# Editing a nanobody against a DUF305 protein

The target was a DUF305 domain-containing protein from Sphingomonas, and the sequence used may represent one domain of it.

Target sequence: MMGRSPILLSLAAALFVTACSGERDEASTGNAAMQMPENGMMTVGTTPAPGDSPATRGYKQSMNDMMANMPAFTGEPDEDFMRQMKVHHGSAIAMAQTELERGTDPEARELAEKIIGEQRAEIAQIDAWLAARKKTP

Starting nanobody (VHH, 119 residues): EVQLVESGGGVVQPGGSLRLSCAASGSITNIDFMAWYRQAPGKQRELVALIDNKGSIISADSVKGRFTISRVNAKDTVYLQMNSLRPEDTALYYCYMNVLTGGIITSYWGQGTLVTVSS

Predicted structure:
Amino acid sequence: MMGRSPILLSLAAALFVTACSGERDEASTGNAAMQMPENGMMTVGTTPAPGDSPATRGYKQSMNDMMANMPAFTGEPDEDFMRQMKVHHGSAIAMAQTELERGTDPEARELAEKIIGEQRAEIAQIDAWLAARKKTP
Amino acid sequence: EVQLVESGGGVVQPGGSLRLSCAASGSITNIDFMAWYRQAPGKQRELVALIDNKGSIISADSVKGRFTISRVNAKDTVYLQMNSLRPEDTALYYCYMNVLTGGIITSYWGQGTLVTVSS
Repeated sequence: MMGRSPILLSLAAALFVTACSGERDEASTGNAAMQMPENGMMTVGTTPAPGDSPATRGYKQSMNDMMANMPAFTGEPDEDFMRQMKVHHGSAIAMAQTELERGTDPEARELAEKIIGEQRAEIAQIDAWLAARKKTP
Repeated sequence: EVQLVESGGGVVQPGGSLRLSCAASGSITNIDFMAWYRQAPGKQRELVALIDNKGSIISADSVKGRFTISRVNAKDTVYLQMNSLRPEDTALYYCYMNVLTGGIITSYWGQGTLVTVSS
């Protein structure tokens, strides 16, 4: 149907494995960050930690929610893009809300407000597109 | 579970007015924005107007100055005041509510209410 295919970045999530060089001396012994579940997907930097600030907890939560709720891929390029981008936009809005709650820098806060407004409009566009596509059983 | 129920559609002459209403059948928490969409026969569904939880509004250019979206802060209710209606406004009008909890979006759609503008 409609053929706009902006870049889909959901594929990059699996690339967070280099946050720590495992050669850290005897660190050949797992530190907590290297004790990832053997399911192979290191949650580099998104695992909640006791020392996290409220802002860091919010940012990590948004990332983890995004990953847990990514829709299954259908194999249709445009549908996959639109469905995945909707999830990314939800995460971006949530992170921007955390910045507005916790951040103090005027420039960062202004960007957060811009992100929220623009990405709400894009979610509305995505949902119109999804509703218009026929779902043959 | 939660259903959105539209009302206020009908048949009206060009230049006339209608007011659409939409309410949720239950309580919805964390509504991020509410909107009205429309779909004319043979056309794609399009956003008509959107109002976020701070009251900021986006409207389609084709309805700017004629349609006004509003919401009742104490209720999960959204309205669309439609003035100076034209035949090209004939469509099925859908209520929409976007819920954002953390990074998770839930989208609610109504069944639609028909607006017909004809002489």

The site was a helical surface spanning target residues Ser62 to Asn69, Lys86 to Gln97 and Arg120 to Arg133. Numbering runs sequentially along each chain and follows no antibody scheme. All structures and outcomes here are computed predictions, and none was verified by measurement.

At the start, the binder's CDR1 and CDR2 met target Arg120, CDR3 reached across all three stretches, and framework residues lay against target Ala124, Asp127, Ala128 and Ala131. Every edit below was made in the binder.

## Candidate 1

Relative to the starting design, Asn98 to Leu with Ile104 to Pro made the predicted interaction far weaker. In CDR3, Ile104 had rested against target Asp65 and Asn69, while Asn98 only grazed target Ile123 and Asp127. The variant could not be placed reliably. Proline may have distorted the loop, but its effect could not be separated from the leucine's. Neither edit was kept.

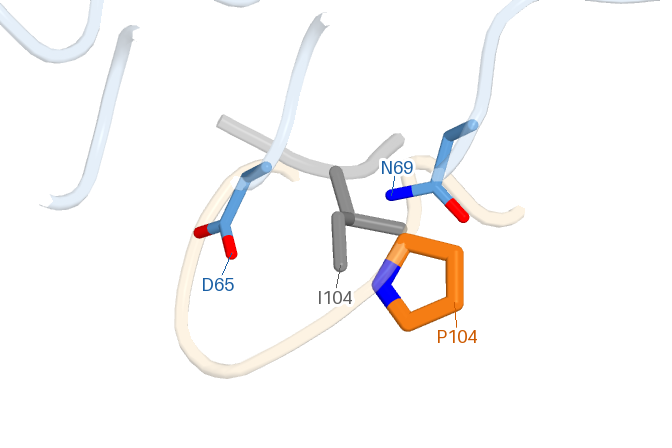
Ile104 to Pro beside target Asp65 and Asn69, with the old side chain gray, the new one orange and target residues blue. In every panel, a dashed line is a polar contact in that particular model; the description keeps to bonds found in a majority of the models.

## Candidate 2

Asp32 to Asn with Thr101 to Arg rendered the binder more potent in predicted binding. In CDR1, Asn32 stayed against target Arg120 and exchanged a salt bridge for a hydrogen bond. In CDR3, Arg101 only brushed target Asp65, as the threonine had.

In CDR2, binder Asn53 gained a hydrogen bond to target Arg120, and binder Lys54 a salt bridge to target Glu113. These additions may explain the gain, though neither edit could be credited alone. The pair was carried forward as the running best.

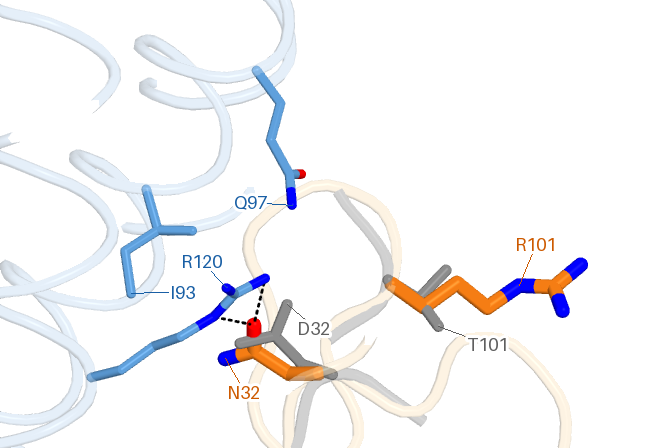
Asp32 to Asn and Thr101 to Arg, with target Ile93, Gln97 and Arg120.

## Candidate 3

For Asn32 to Asp with Ile104 to Arg, predicted affinity went down. Asp32 recovered its salt bridge to target Arg120 and hydrogen-bonded to target Gln97. Arg104 hydrogen-bonded to target Asn69 but gave up the packing against target Asp65. The recently gained bonds from binder Asn53 and Lys54 both disappeared, which may have outweighed the additions. The running best stayed.

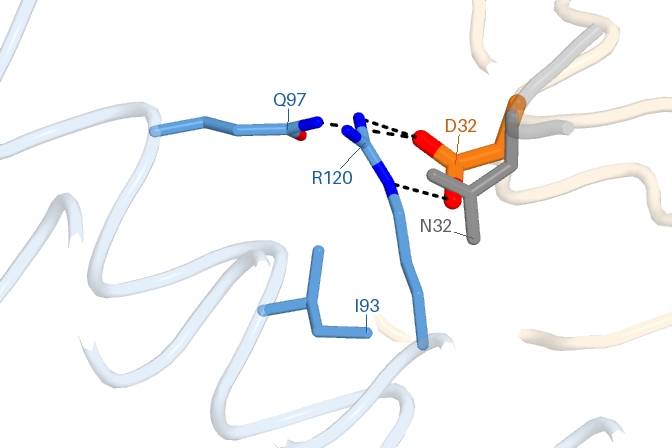
Asn32 to Asp, with target Ile93, Gln97 and Arg120.

## Candidate 4

Relative to the running best, Ile104 to Ser with Ser107 to Gly made the modelled interaction much weaker. Ser104 replaced the isoleucine's packing with a hydrogen bond to target Asn69. Glycine removed the CDR3 hydrogen bonds from position 107 to target Lys86 and Asp127. Binder Ile105 also lost its contact with target Gly90, and binder Lys54 its salt bridge, suggesting a loosened interface. Both edits were dropped.

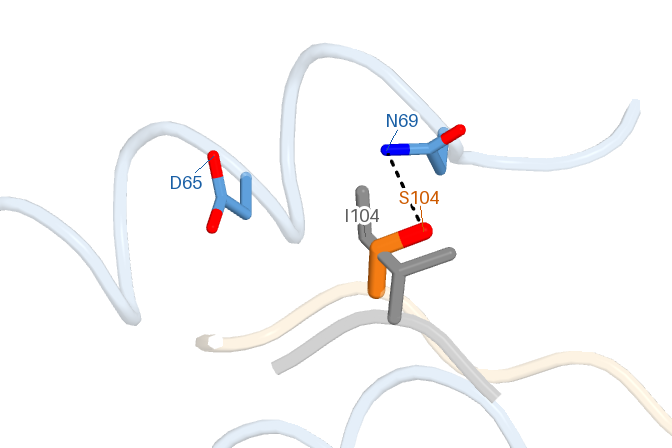
Ile104 to Ser, with target Asp65 and Asn69.

## Candidate 5

Tyr96 to Trp with Gly102 to Leu left the binder far less potent in computed binding. In CDR3, Tyr96 had both leaned on and hydrogen-bonded to target Asp127, while Gly102 scarcely met target Ser62 and Asp65. No dependable complex emerged. Tryptophan is bulkier and lacks the hydroxyl, and leucine restricts a backbone more than glycine, so either could have been responsible. Neither was retained.

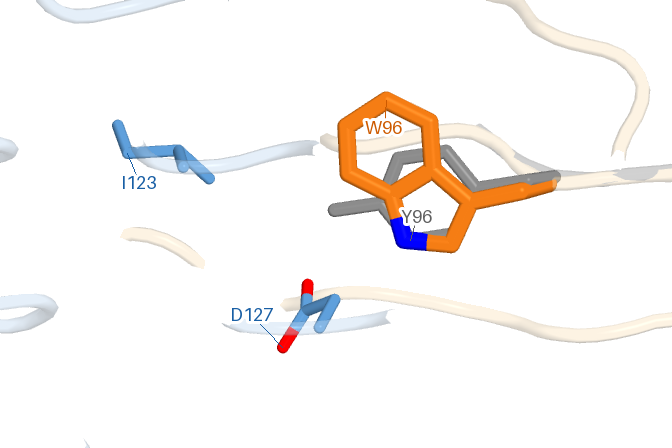
Tyr96 to Trp, laid onto the earlier design's pose, with target Ile123 and Asp127.

## Candidate 6

For Phe33 to Leu with Asn53 to Val, predicted affinity fell sharply. Phe33 in CDR1 had covered target Arg120, Ile123 and Ala124, and Asn53 had hydrogen-bonded to the same arginine. The variant's binding position was uncertain. Leucine offers less surface than an aromatic ring and valine's side chain cannot hydrogen-bond, so both plausibly weakened this patch. The pair was discarded.

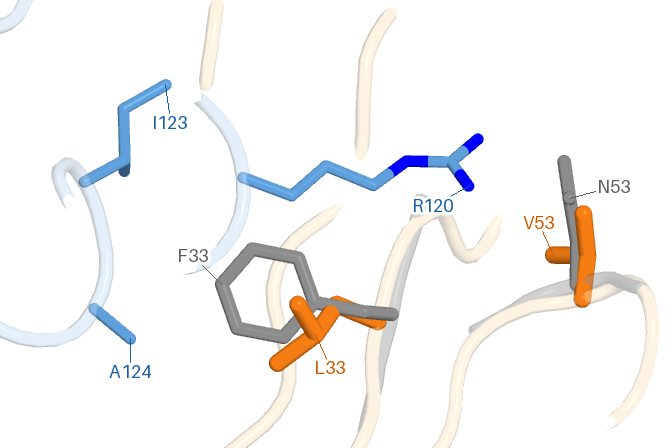
Phe33 to Leu and Asn53 to Val, with target Arg120, Ile123 and Ala124.

## Candidate 7

Compared with the running best, Asn32 to Ser with Gly102 to Tyr made the predicted interaction weaker. The shorter Ser32 kept a hydrogen bond to target Arg120 but no longer packed against it. Tyr102 reached target Gln61 at the edge of the site. That contact may have been too little to offset the lost packing or reduced loop flexibility. The running best was unchanged.

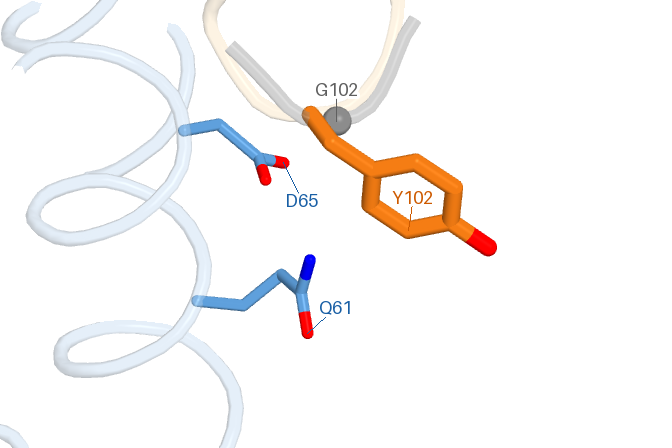
Gly102 to Tyr, with target Gln61 and Asp65.

## Candidate 8

Phe33 to Arg with Ile58 to Gly rendered the binder much less potent in modelled binding. Ile58 in CDR2 had only skimmed target Ala121, whereas Phe33 sat on target Arg120, Ile123 and Ala124. Without a trustworthy pose, the cause could only be inferred: the new arginine may have repelled target Arg120, or glycine may have loosened CDR2. Neither edit advanced.

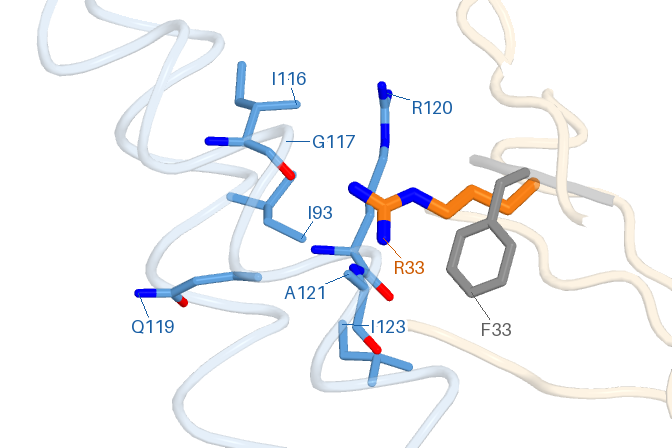
Phe33 to Arg, laid onto the earlier design's pose, with target residues including Ile93, Ile116, Arg120 and Ile123.

## Candidate 9

With Ile105 to Leu and Ser107 to Arg, expected affinity dropped steeply. Ile105 in CDR3 had fitted against target Lys86, Gly90 and Ile123, while Ser107 linked target Lys86 and Asp127. New contacts could not be assigned with confidence. A long cation beside the target's lysine seemed a poor match, although leucine's different branching may also have mattered. Both edits were set aside.

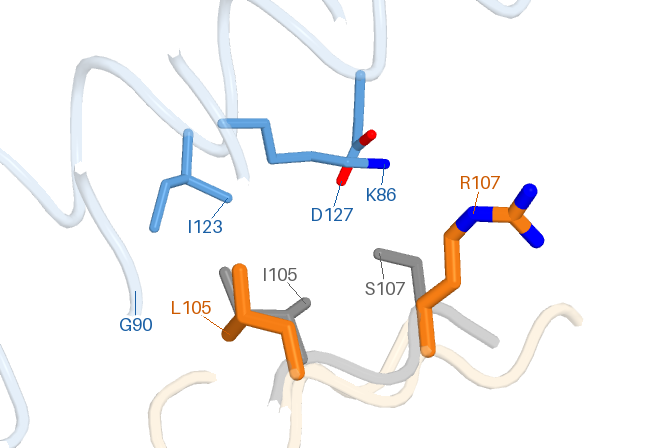
Ile105 to Leu and Ser107 to Arg, with target Lys86, Gly90, Ile123 and Asp127.

## Candidate 10

Relative to the running best, Leu50 to Glu with Ser107 to Asn made the computed interaction far weaker. Leu50 in CDR2 had made only glancing contact with target Arg120 and Ala124. The variant found no convincing placement. Glutamate may have put a charge in a sheltered spot, or asparagine may have been too long to reproduce serine's bonds to target Lys86 and Asp127. Neither was kept.

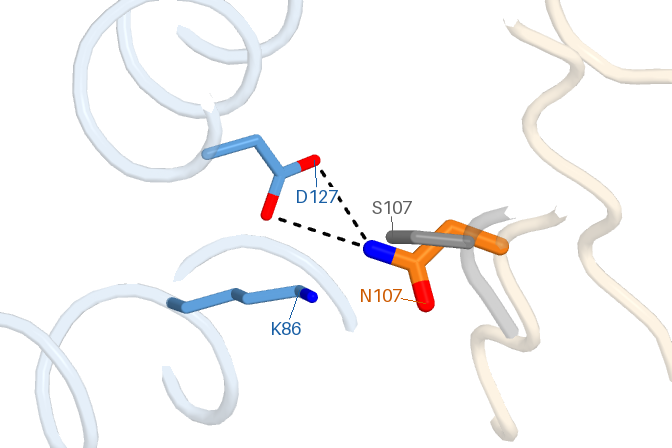
Ser107 to Asn, with target Lys86 and Asp127.

## Candidate 11

Tyr96 to Phe with Leu100 to Glu made the binder far less potent in predicted binding. Phenylalanine lacked the hydroxyl available for bonding to target Asp127, and glutamate introduced charge where Leu100 in CDR3 had covered nonpolar target Gly90 and Ile93. Either could have been costly, but no reliable structure showed how. The pair was dropped.

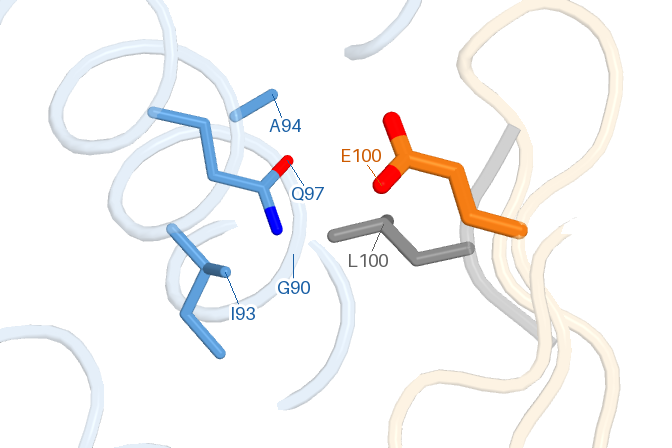
Leu100 to Glu, laid onto the earlier design's pose, with target Gly90, Ile93, Ala94 and Gln97.

## Candidate 12

For Asn32 to Lys with Gly102 to Phe, modelled affinity was down by a wide margin. Asn32 had hydrogen-bonded to target Arg120, which lysine might repel. Phenylalanine again added bulk where glycine had hardly engaged the target. The bound arrangement was unresolved, so both explanations remained tentative, and candidate 2 remained the running best.

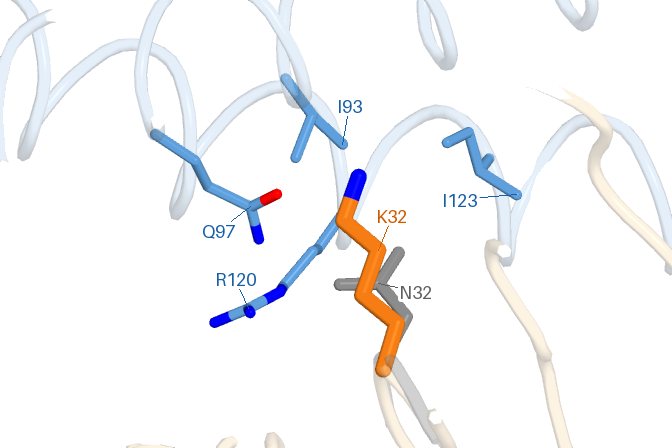
Asn32 to Lys, laid onto the earlier design's pose, with target Ile93, Gln97, Arg120 and Ile123.

## Candidate 13

Against the running best, Asn32 to Asp with Ser107 to Asp made the predicted interaction much weaker. Asp32 again paired with target Arg120 and hydrogen-bonded to target Gln97. Asp107 formed a salt bridge with target Lys86 but sat close to the negative target Asp127, and binder Phe33 lost its packing against target Ala124. Repulsion between the aspartates may have outweighed the new salt bridges. Neither edit was retained.

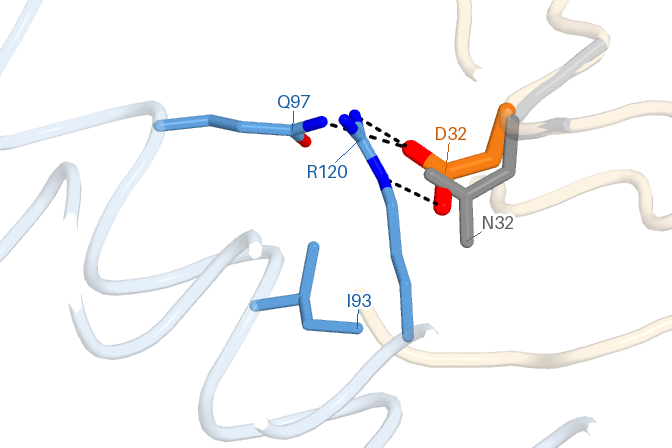
Asn32 to Asp, shown with target Ile93, Gln97 and Arg120.

## Candidate 14

Asn53 to Glu with Ile104 to Asn rendered the binder more potent in modelled binding. Glu53 turned a hydrogen bond with target Arg120 into a salt bridge, alongside the one from binder Asp52. Asn104 still lay against target Asn69 but no longer against target Asp65, and binder Leu100 extended its packing to target Ala94.

Added charge pairing and an amide suited to polar surroundings were both plausible contributors, though neither was tested alone. Both edits entered the new running best.

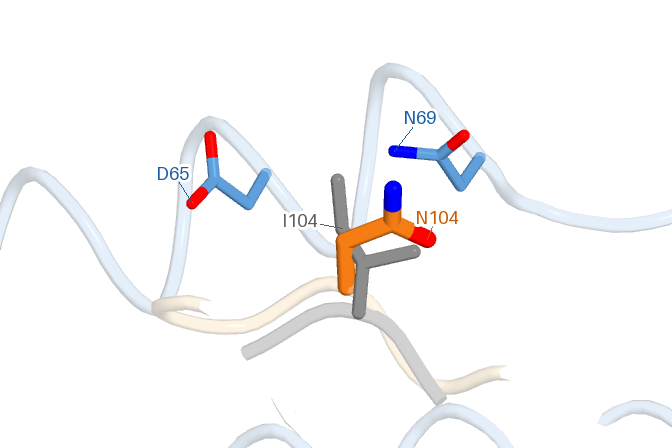
Ile104 to Asn, with target Asp65 and Asn69.

## Candidate 15

For Asn98 to Ser with Gly103 to Thr, predicted affinity went sharply down. Ser98 remained marginal, just reaching target Ile123. Gly103 in CDR3 had made a backbone hydrogen bond to target Asp65. Thr103 instead pressed against target Ser62, Asp65, Gly90 and Ser91 and hydrogen-bonded to the backbone of target Met66, while binder Leu100 lost its contact with target Ala94.

The contacts did not readily explain so large a drop, although loop strain was a possibility. Both edits were discarded.

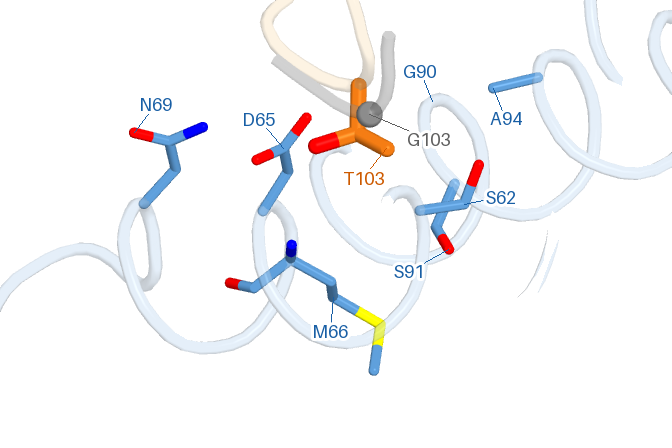
Gly103 to Thr, with target residues including Ser62, Asp65, Met66, Gly90 and Ser91.

## Final design

The best design overall was candidate 14, which ranked above the start and had a confidently predicted interface. It carried Asp32 to Asn, Asn53 to Glu, Thr101 to Arg and Ile104 to Asn.

Final sequence: EVQLVESGGGVVQPGGSLRLSCAASGSITNINFMAWYRQAPGKQRELVALIDEKGSIISADSVKGRFTISRVNAKDTVYLQMNSLRPEDTALYYCYMNVLRGGNITSYWGQGTLVTVSS

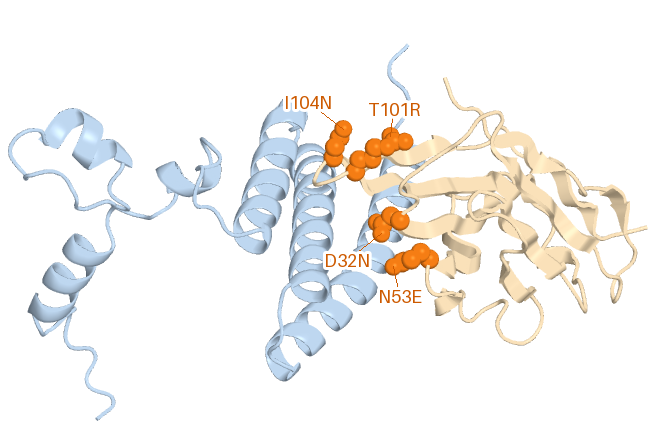
The final complex, with the target pale blue, the binder pale orange and side chains that differ from the start as orange spheres.

## What the target wants from a binder

Because edits came in pairs, preferences at single positions are inferences. Around target Arg120, the predictions favored binder acids at 52 and 53, a neutral amide at 32 and an aromatic ring at 33. At target Asp127, they favored the hydroxyl-bearing binder Tyr96 and Ser107, with the small, neutral serine also reaching target Lys86.

Hydrophobic binder Leu100 and Ile105 covered the patch around target Gly90, while position 104 accepted asparagine against target Asn69. Binder framework residues Tyr37, Gln44, Arg45, Leu47 and Trp109 supported the interface but, like Asp52, were never varied.

The predictions disfavored designs with positive charge at binder 32 or 33, an acid at 50 or 100, a replacement for Tyr96 or Ser107, or larger residues in place of Gly102 and Gly103. Extra contacts alone did not ensure stronger predicted binding.